A protein surface that sets greasy side chains among acidic ones poses a double problem: a binder must cover the nonpolar patch without leaving nearby carboxylates cut off from both water and a partner. Here that surface is a mostly helical face of the NAD-dependent formate dehydrogenase delta subunit from Gammaproteobacteria, and the binder is a nanobody. All structures and outcomes below are computed predictions, with no experiment behind them.

The target sequence is: MTFDYNQQHLIKMANQIAGNMPTRENVPAQIVQHMMQFWTPPMRADLKKIAEHTAELLSDDVLAAVAMQD

The starting nanobody is: QVQLVESGGGLVQPGGSLRLSCAASGFTSDALLLTWVRQAPGKGPEWIATISRSGRIRYADSTKGRFTISRDNAKNTLYLQMTSLKPEDTALYYCARLDKDPSSSGFRFYRGPGTQVTVSS

Predicted structure:
Amino acid sequence: MTFDYNQQHLIKMANQIAGNMPTRENVPAQIVQHMMQFWTPPMRADLKKIAEHTAELLSDDVLAAVAMQD
Amino acid sequence: QVQLVESGGGLVQPGGSLRLSCAASGFTSDALLLTWVRQAPGKGPEWIATISRSGRIRYADSTKGRFTISRDNAKNTLYLQMTSLKPEDTALYYCARLDKDPSSSGFRFYRGPGTQVTVSS
Repeated sequence: MTFDYNQQHLIKMANQIAGNMPTRENVPAQIVQHMMQFWTPPMRADLKKIAEHTAELLSDDVLAAVAMQD
Repeated sequence: QVQLVESGGGLVQPGGSLRLSCAASGFTSDALLLTWVRQAPGKGPEWIATISRSGRIRYADSTKGRFTISRDNAKNTLYLQMTSLKPEDTALYYCARLDKDPSSSGFRFYRGPGTQVTVSS
């Protein structure tokens, strides 16, 4: 897989965000809210591409969050 | 051509039950992720439940104990059995999956158009 340094950082950030949510209720929706507030559209698109190429690098909660986006 | 189509929604009284189906066609592999999501008018999407490829199942706390996600691999269909329905459950329910992209060596997210569930007296 040919991820650059910035994409590897996005993987780490996404998994850390999922693990650090203040509650375990509806974690995928909390991740979506966080990304819409703090991530740029290109960053969200890159995460989707990462999920589609190498889903195993992302937690199930991150994958569910990506699946909720249009 | 791949397609996801939800069915089973409708109007039901509080306390009632519904079984939603998400039929998948044109897919040749097992999904890496199967999920139900709902969206009420004027609100953001709400995650309901997920089955991973390993078979692990997770539920949102708001629906835990009332909703059951399941799959039938022979029919390539995902289900959501809903019981003890409340007016707050009124929403468009749609399925999403992460599955093999036939045009590449990778995967792609797919989602259906959704089926409306309305819980009202």

Residues are numbered sequentially along each chain, not by an antibody scheme. The nanobody meets the target through its variable loops (CDR1, CDR2 and CDR3) and part of its framework. Each trial is made from, and compared with, the best design so far, called the parent sequence.

Trial 1 makes two changes in the binder's CDR3, Ala96Ile and Phe109Gln. Ala96 only grazes target Ala67, whereas Phe109 rests against target Lys48, Ala51, Glu52, Val66 and Ala67, with its backbone hydrogen-bonded to Glu52. The variant ranks far worse and has no reliable pose. A polar amide is probably a poor substitute for a ring lying on alanine and valine, though the larger Ile96 may share the blame.

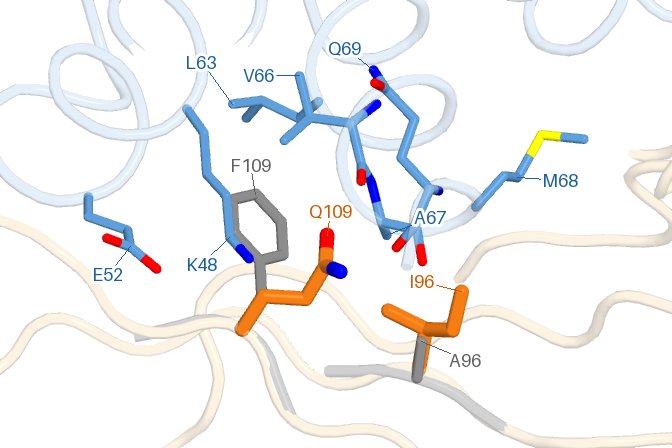
Phe109Gln and Ala96Ile are laid onto the parent's pose, old side chains gray and new ones orange, with target residues including Lys48, Glu52, Val66 and Ala67 in blue. Only one of the repeated predictions is pictured each time, with dashes for its possible hydrogen bonds; the text goes by what most predictions agree on, which may be fewer bonds.

Trial 2 pairs Arg108Asn with Phe109Val, replacing an arginine that brushes target Glu52 along with the same aromatic ring. Predicted binding is greatly reduced, and the nanobody cannot be placed with confidence. Valine is hydrophobic but short, so it may fail to span the surface that phenylalanine covers. Its effect cannot be separated from that of Asn108.

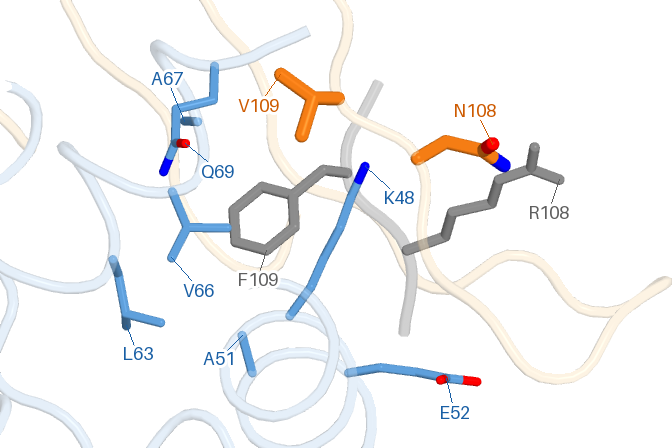
Phe109Val and Arg108Asn appear with target residues including Lys48, Glu52, Val66 and Ala67.

Trial 3 combines Phe109Val with Arg58Asn. In CDR2, Arg58 forms a salt bridge with target Asp61 but also lies near the like charge of target Arg24. The predicted effect is strongly negative, again with no dependable pose. Any relief from repulsion seems to be outweighed by losing the salt bridge, the ring or both.

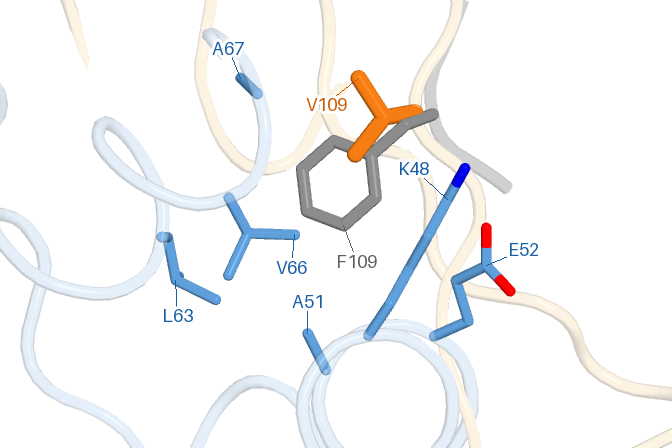
Phe109Val is laid onto the parent's pose beside target Lys48, Ala51, Glu52, Leu63, Val66 and Ala67.

Trial 4 introduces Ser52Gly, at a CDR2 residue lying against target Asp60, and Phe109Leu, at the ring beside target Val66 and Ala67. This design ranks far worse, and no trustworthy complex emerges. Leucine lacks the ring's flat face and glycine may loosen CDR2, but there are no contacts to distinguish these explanations.

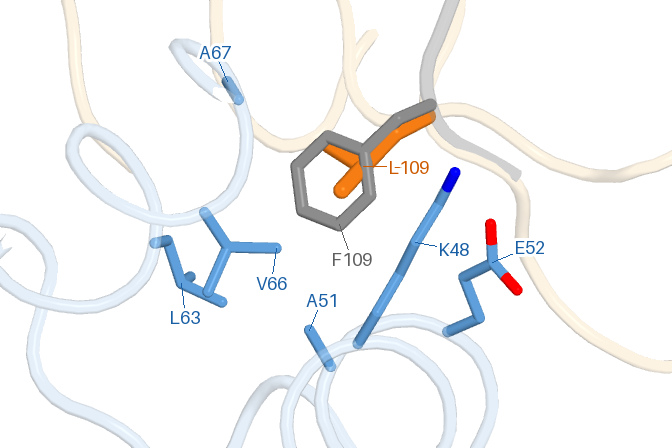
Phe109Leu is shown with target Lys48, Ala51, Glu52, Leu63, Val66 and Ala67.

Trial 5, still on the starting design, makes the single change Phe107Ser. This CDR3 phenylalanine leans on target Glu52, and their backbones share a hydrogen bond. Predicted binding is improved, and the variant becomes the parent sequence. Serine keeps both interactions, while binder Ala96 settles against target Ala67. The useful contact here appears to come from the backbone, and shedding the ring may let the loop sit more closely.

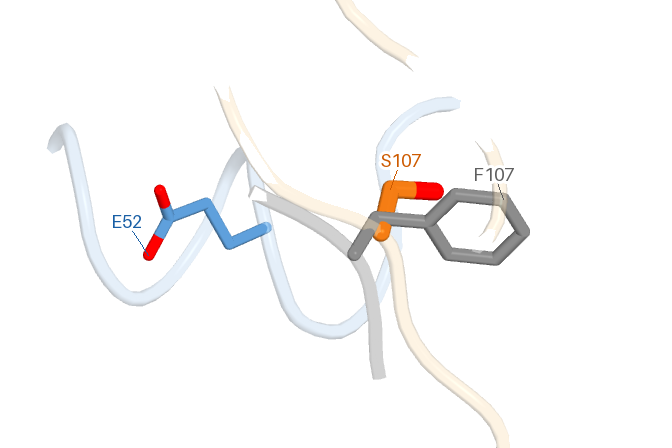
Phe107Ser is shown beside target Glu52.

Trial 6 changes the preceding residues with Ser105Leu and Gly106Ile. Both originals lightly touch target His53, and Gly106 also grazes Glu52. The variant ranks worse. Ile106 now lies against His53, but Leu105 finds no steady partner, and binder Trp47 loses its packing with target Asn26. Added bulk in this loop may gain a local contact at the expense of the fit elsewhere.

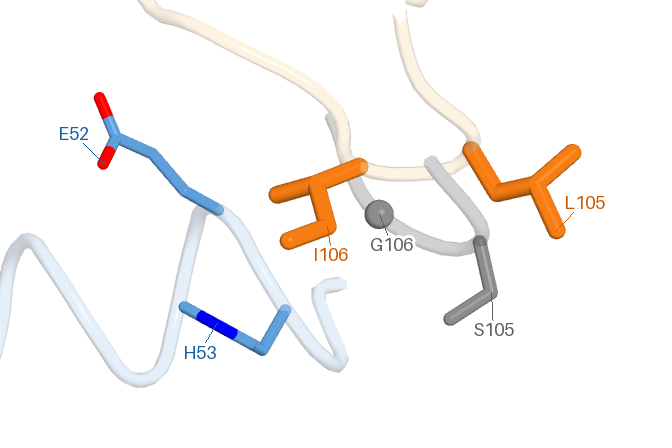
Gly106Ile and Ser105Leu appear with target Glu52 and His53.

Trial 7 makes Ser107Pro, at the serine that touches target Glu52 and bonds to its backbone. The predicted effect is strongly negative, and no credible pose remains. Proline has no backbone NH to donate and restricts the chain's angles, either of which could upset the way this parent's loop meets Glu52.

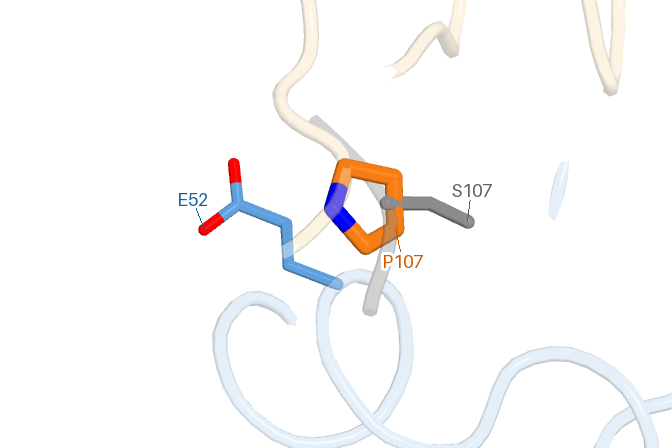
Ser107Pro is drawn next to target Glu52.

Trial 8 puts a long, positive side chain at the same contact with target Glu52, through Ser107Lys. Predicted binding is reduced, so serine stays. Lysine preserves the Glu52 interactions and adds a salt bridge to target Glu56, yet binder Trp47 comes away from target Asn26. An exposed salt bridge often yields little, since both charges are already well solvated, and this one may not repay the lost packing.

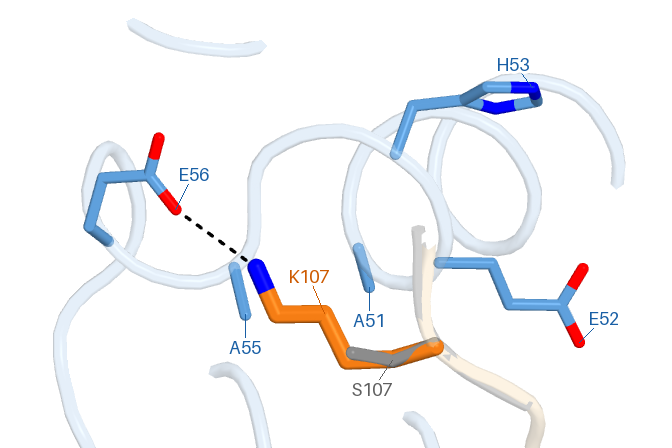
Ser107Lys is shown with target Ala51, Glu52, His53, Ala55 and Glu56.

Trial 9 brings Arg58Lys and Tyr59His into CDR2. Arg58 pairs with target Asp61, while Tyr59 has only a glancing contact with target Asn26. Predicted binding is essentially unchanged, and the parent sequence is kept. Lys58 maintains the salt bridge and His59 remains marginal, which suggests that either positive side chain can serve at position 58.

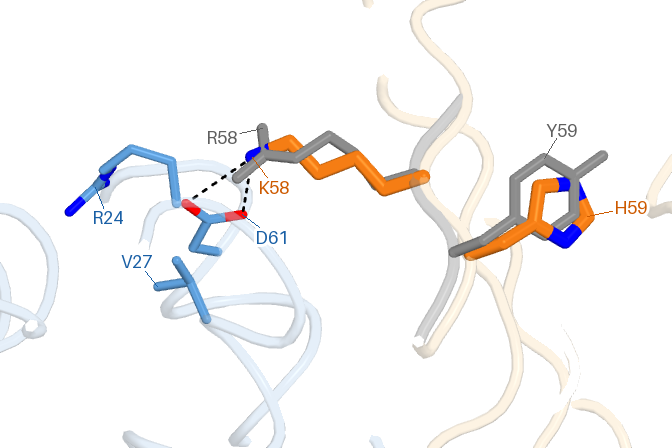
Arg58Lys and Tyr59His appear with target Arg24, Val27 and Asp61.

Trial 10 combines Leu33Tyr in CDR1 with Ser52Arg. Leu33 sits against target Leu63 and Ala64, and Ser52 touches and hydrogen-bonds to target Asp60. The design ranks better, and both changes are carried forward. Tyr33 keeps the packing and adds a hydrogen bond to the Ala64 backbone, while Arg52 forms a salt bridge with Asp60.

The pose also shifts. Binder Pro45 meets target Met68, and binder Trp47 gains a backbone hydrogen bond to target Asn26 and a contact with Ala64. Binder Thr50 leaves Ala64, binder Arg53 gives up its salt bridge to Asp60, and the binder's own Asp61 moves away from the like charge of target Glu25. The gain could come from either change or from this wider resettling.

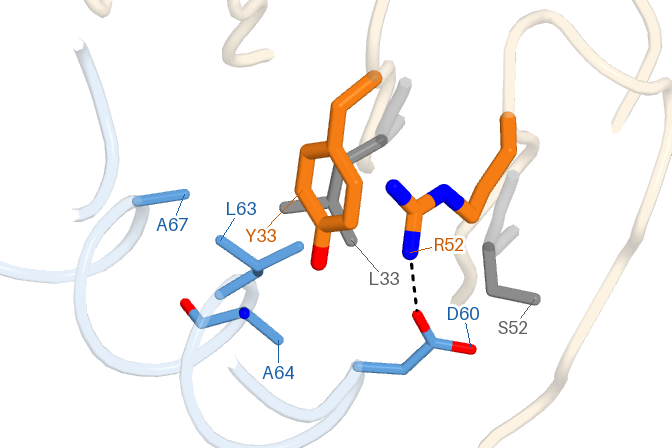
Leu33Tyr and Ser52Arg are shown with target Asp60, Leu63, Ala64 and Ala67.

Trial 11 makes Arg58Gln alone. In the new parent, Arg58 rests on target Asp60 and still pairs with target Asp61. Predicted binding is sharply reduced, with no reliable placement of the nanobody. Glutamine is polar but neutral. Since the lysine variant holds its rank and the one containing asparagine does not, positive charge is the likely requirement.

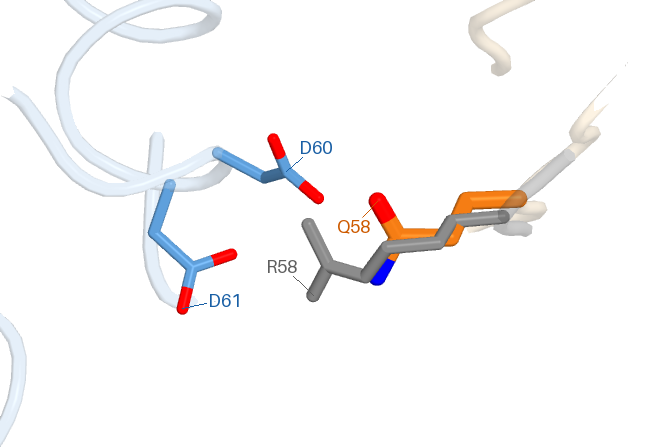
Arg58Gln is drawn with target Asp60 and Asp61.

Trial 12 makes Ser107Ile, at a serine that only skims target Glu52 since the pose shifted. The variant ranks far worse, even though isoleucine makes fuller contact with Glu52. The contacts do not explain this loss. A bulky, branched side chain may suit the loop's shape poorly.

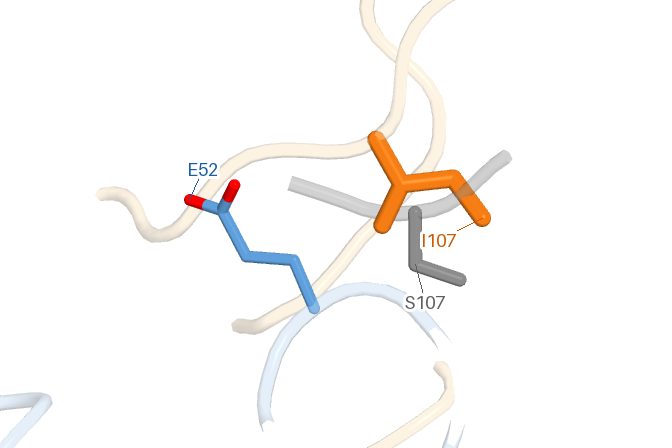
Ser107Ile appears beside target Glu52.

Trial 13 pairs Tyr33Phe with Ser107Pro. Tyr33 covers target Leu63 and Ala64 and bonds to the Ala64 backbone, while Ser107 just reaches target Glu52. The predicted effect is positive, and this becomes the parent sequence. Phe33 retains the packing without the hydrogen bond, so that bond appears dispensable, and Pro107 stays at the fringe of Glu52.

The contrast with trial 7 shows how much context can matter. This time position 107 has already lost its backbone hydrogen bond, so proline may stiffen the loop without that cost. Neither change is isolated, however, so neither can take the credit.

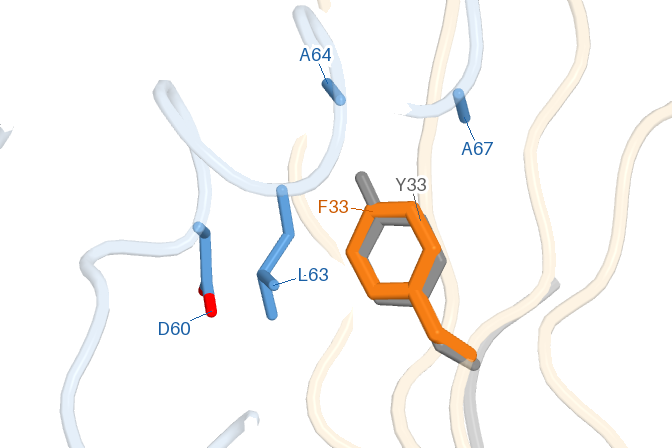
Tyr33Phe is shown with target Asp60, Leu63, Ala64 and Ala67.

Trial 14 applies Pro107Ser and Phe109Leu. Pro107 hardly meets target Glu52, whereas Phe109 still spans target Lys48, Ala51, Glu52, Val66 and Ala67. The design ranks worse. Ser107 regains its backbone bond and packing with Glu52, and binder Arg111 bonds to the backbones of target Ala67 and Gln69. However, Leu109 misses Ala51, and binder Arg108 loses its contact with Glu52. The added hydrogen bonds apparently do not make up for poorer packing.

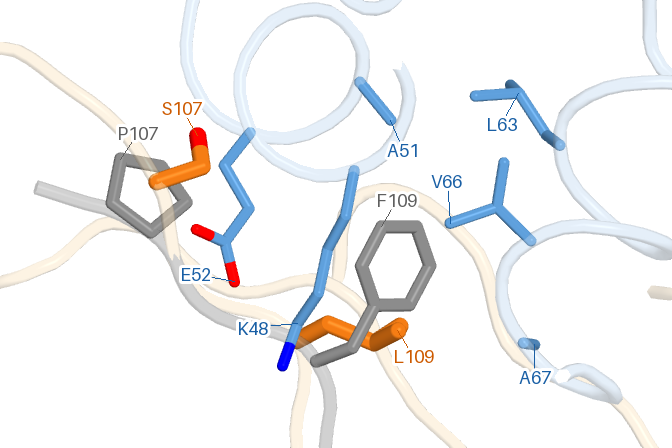
Phe109Leu and Pro107Ser appear with target Lys48, Ala51, Glu52, Leu63, Val66 and Ala67.

Trial 15 makes Phe109Leu by itself, replacing the ring that reaches from target Lys48 and Ala51 across to Val66 and Ala67. Predicted binding is greatly reduced. Leucine keeps Lys48, Val66, Ala67 and the backbone hydrogen bond to target Glu52, but no longer packs against Ala51 or Glu52. A new backbone bond from binder Arg108 to Glu52 does not rescue it. This isolated change is the clearest evidence that the ring's breadth matters.

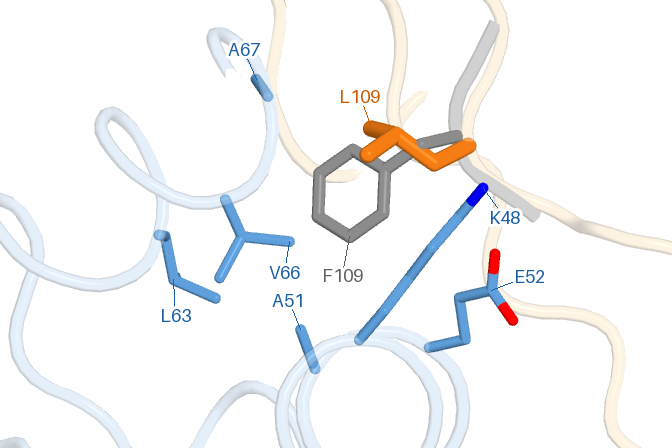
Phe109Leu is drawn among target Lys48, Ala51, Glu52, Leu63, Val66 and Ala67.

Trial 16 joins Phe109Leu to Phe33Tyr, which alters the ring lying on target Leu63 and Ala64. The predicted effect is strongly negative. Tyr33 recovers the hydrogen bond to the Ala64 backbone but loses its packing there. Leu109 lacks contact with target Lys48 and Ala51, and binder Arg108 leaves target Glu52. Once more, leucine seems able to cover only part of the patch.

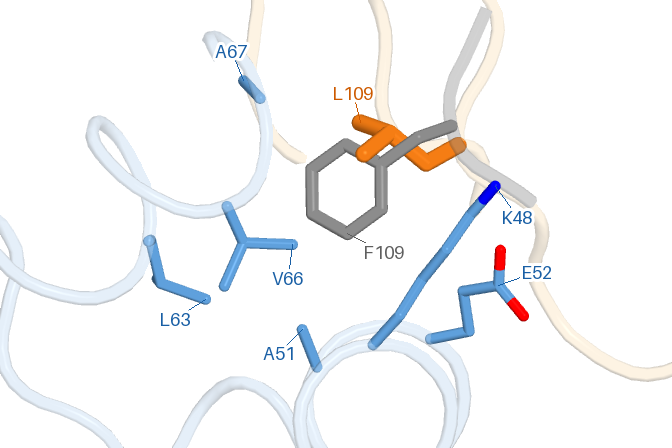
Phe109Leu is shown against target Lys48, Ala51, Glu52, Leu63, Val66 and Ala67.

Trial 17 combines Phe109Leu, at that same patch, with Ser29Phe, at a CDR1 position with no lasting target contact. The variant ranks worse, and the parent sequence stands. Phe29 finds no steady partner either, Leu109 misses target Ala51, and binder Arg111 gains a bond to the backbone of target Gln69. The contacts do not clearly explain why the loss is milder than with Phe109Leu alone.

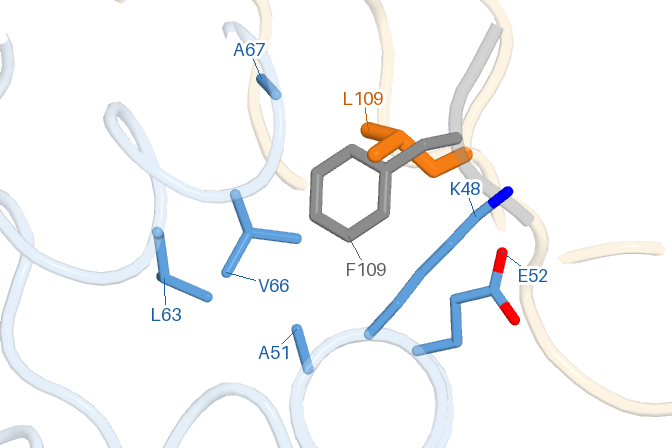
Phe109Leu appears with target Lys48, Ala51, Glu52, Leu63, Val66 and Ala67.

The best design overall comes from trial 13 and differs from the start by Leu33Phe, Ser52Arg and Phe107Pro. It ranks far better than the starting design, and its predicted interface is moderately confident.

Its sequence is: QVQLVESGGGLVQPGGSLRLSCAASGFTSDALFLTWVRQAPGKGPEWIATIRRSGRIRYADSTKGRFTISRDNAKNTLYLQMTSLKPEDTALYYCARLDKDPSSSGPRFYRGPGTQVTVSS

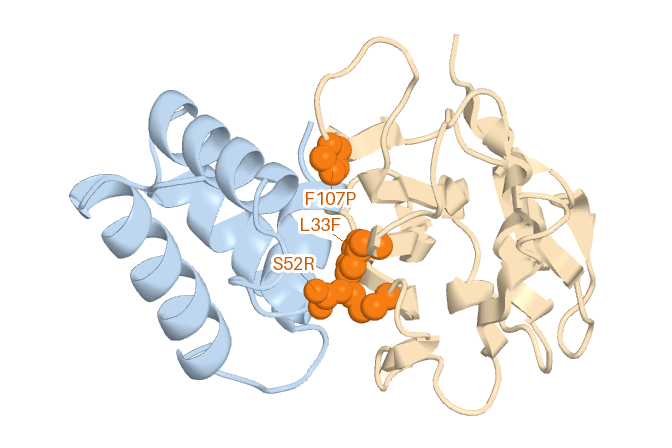
The whole final complex shows the target in pale blue and the binder in pale orange, with side chains that differ from the start as orange spheres.

Against this target, the predictions favor aromatic packing bordered by positive charge. Binder position 109 is best served by phenylalanine, spread over target Lys48, Ala51, Glu52, Val66 and Ala67. Every variant with leucine, valine or glutamine there ranks worse. An aromatic ring at binder position 33 suits target Leu63 and Ala64 and needs no hydroxyl. Framework residues Val37, Pro45 and Trp47 cover target Met68, with Trp47 also reaching Asn26, Pro28 and Ala64, although no trial changes them.

Around that core, the predictions favor arginine or lysine at binder position 58, facing target Asp61. The best design also sets Arg52 and Arg56 against target Asp60, and Arg111 against target Asp70. Binder position 107 does best with a compact residue: serine while its backbone bonds to target Glu52, with proline an option in the shifted pose. The changes to avoid are shrinking the ring at 109, neutralizing 58, and adding bulk across 105 to 107, where new contacts come with reduced predicted binding.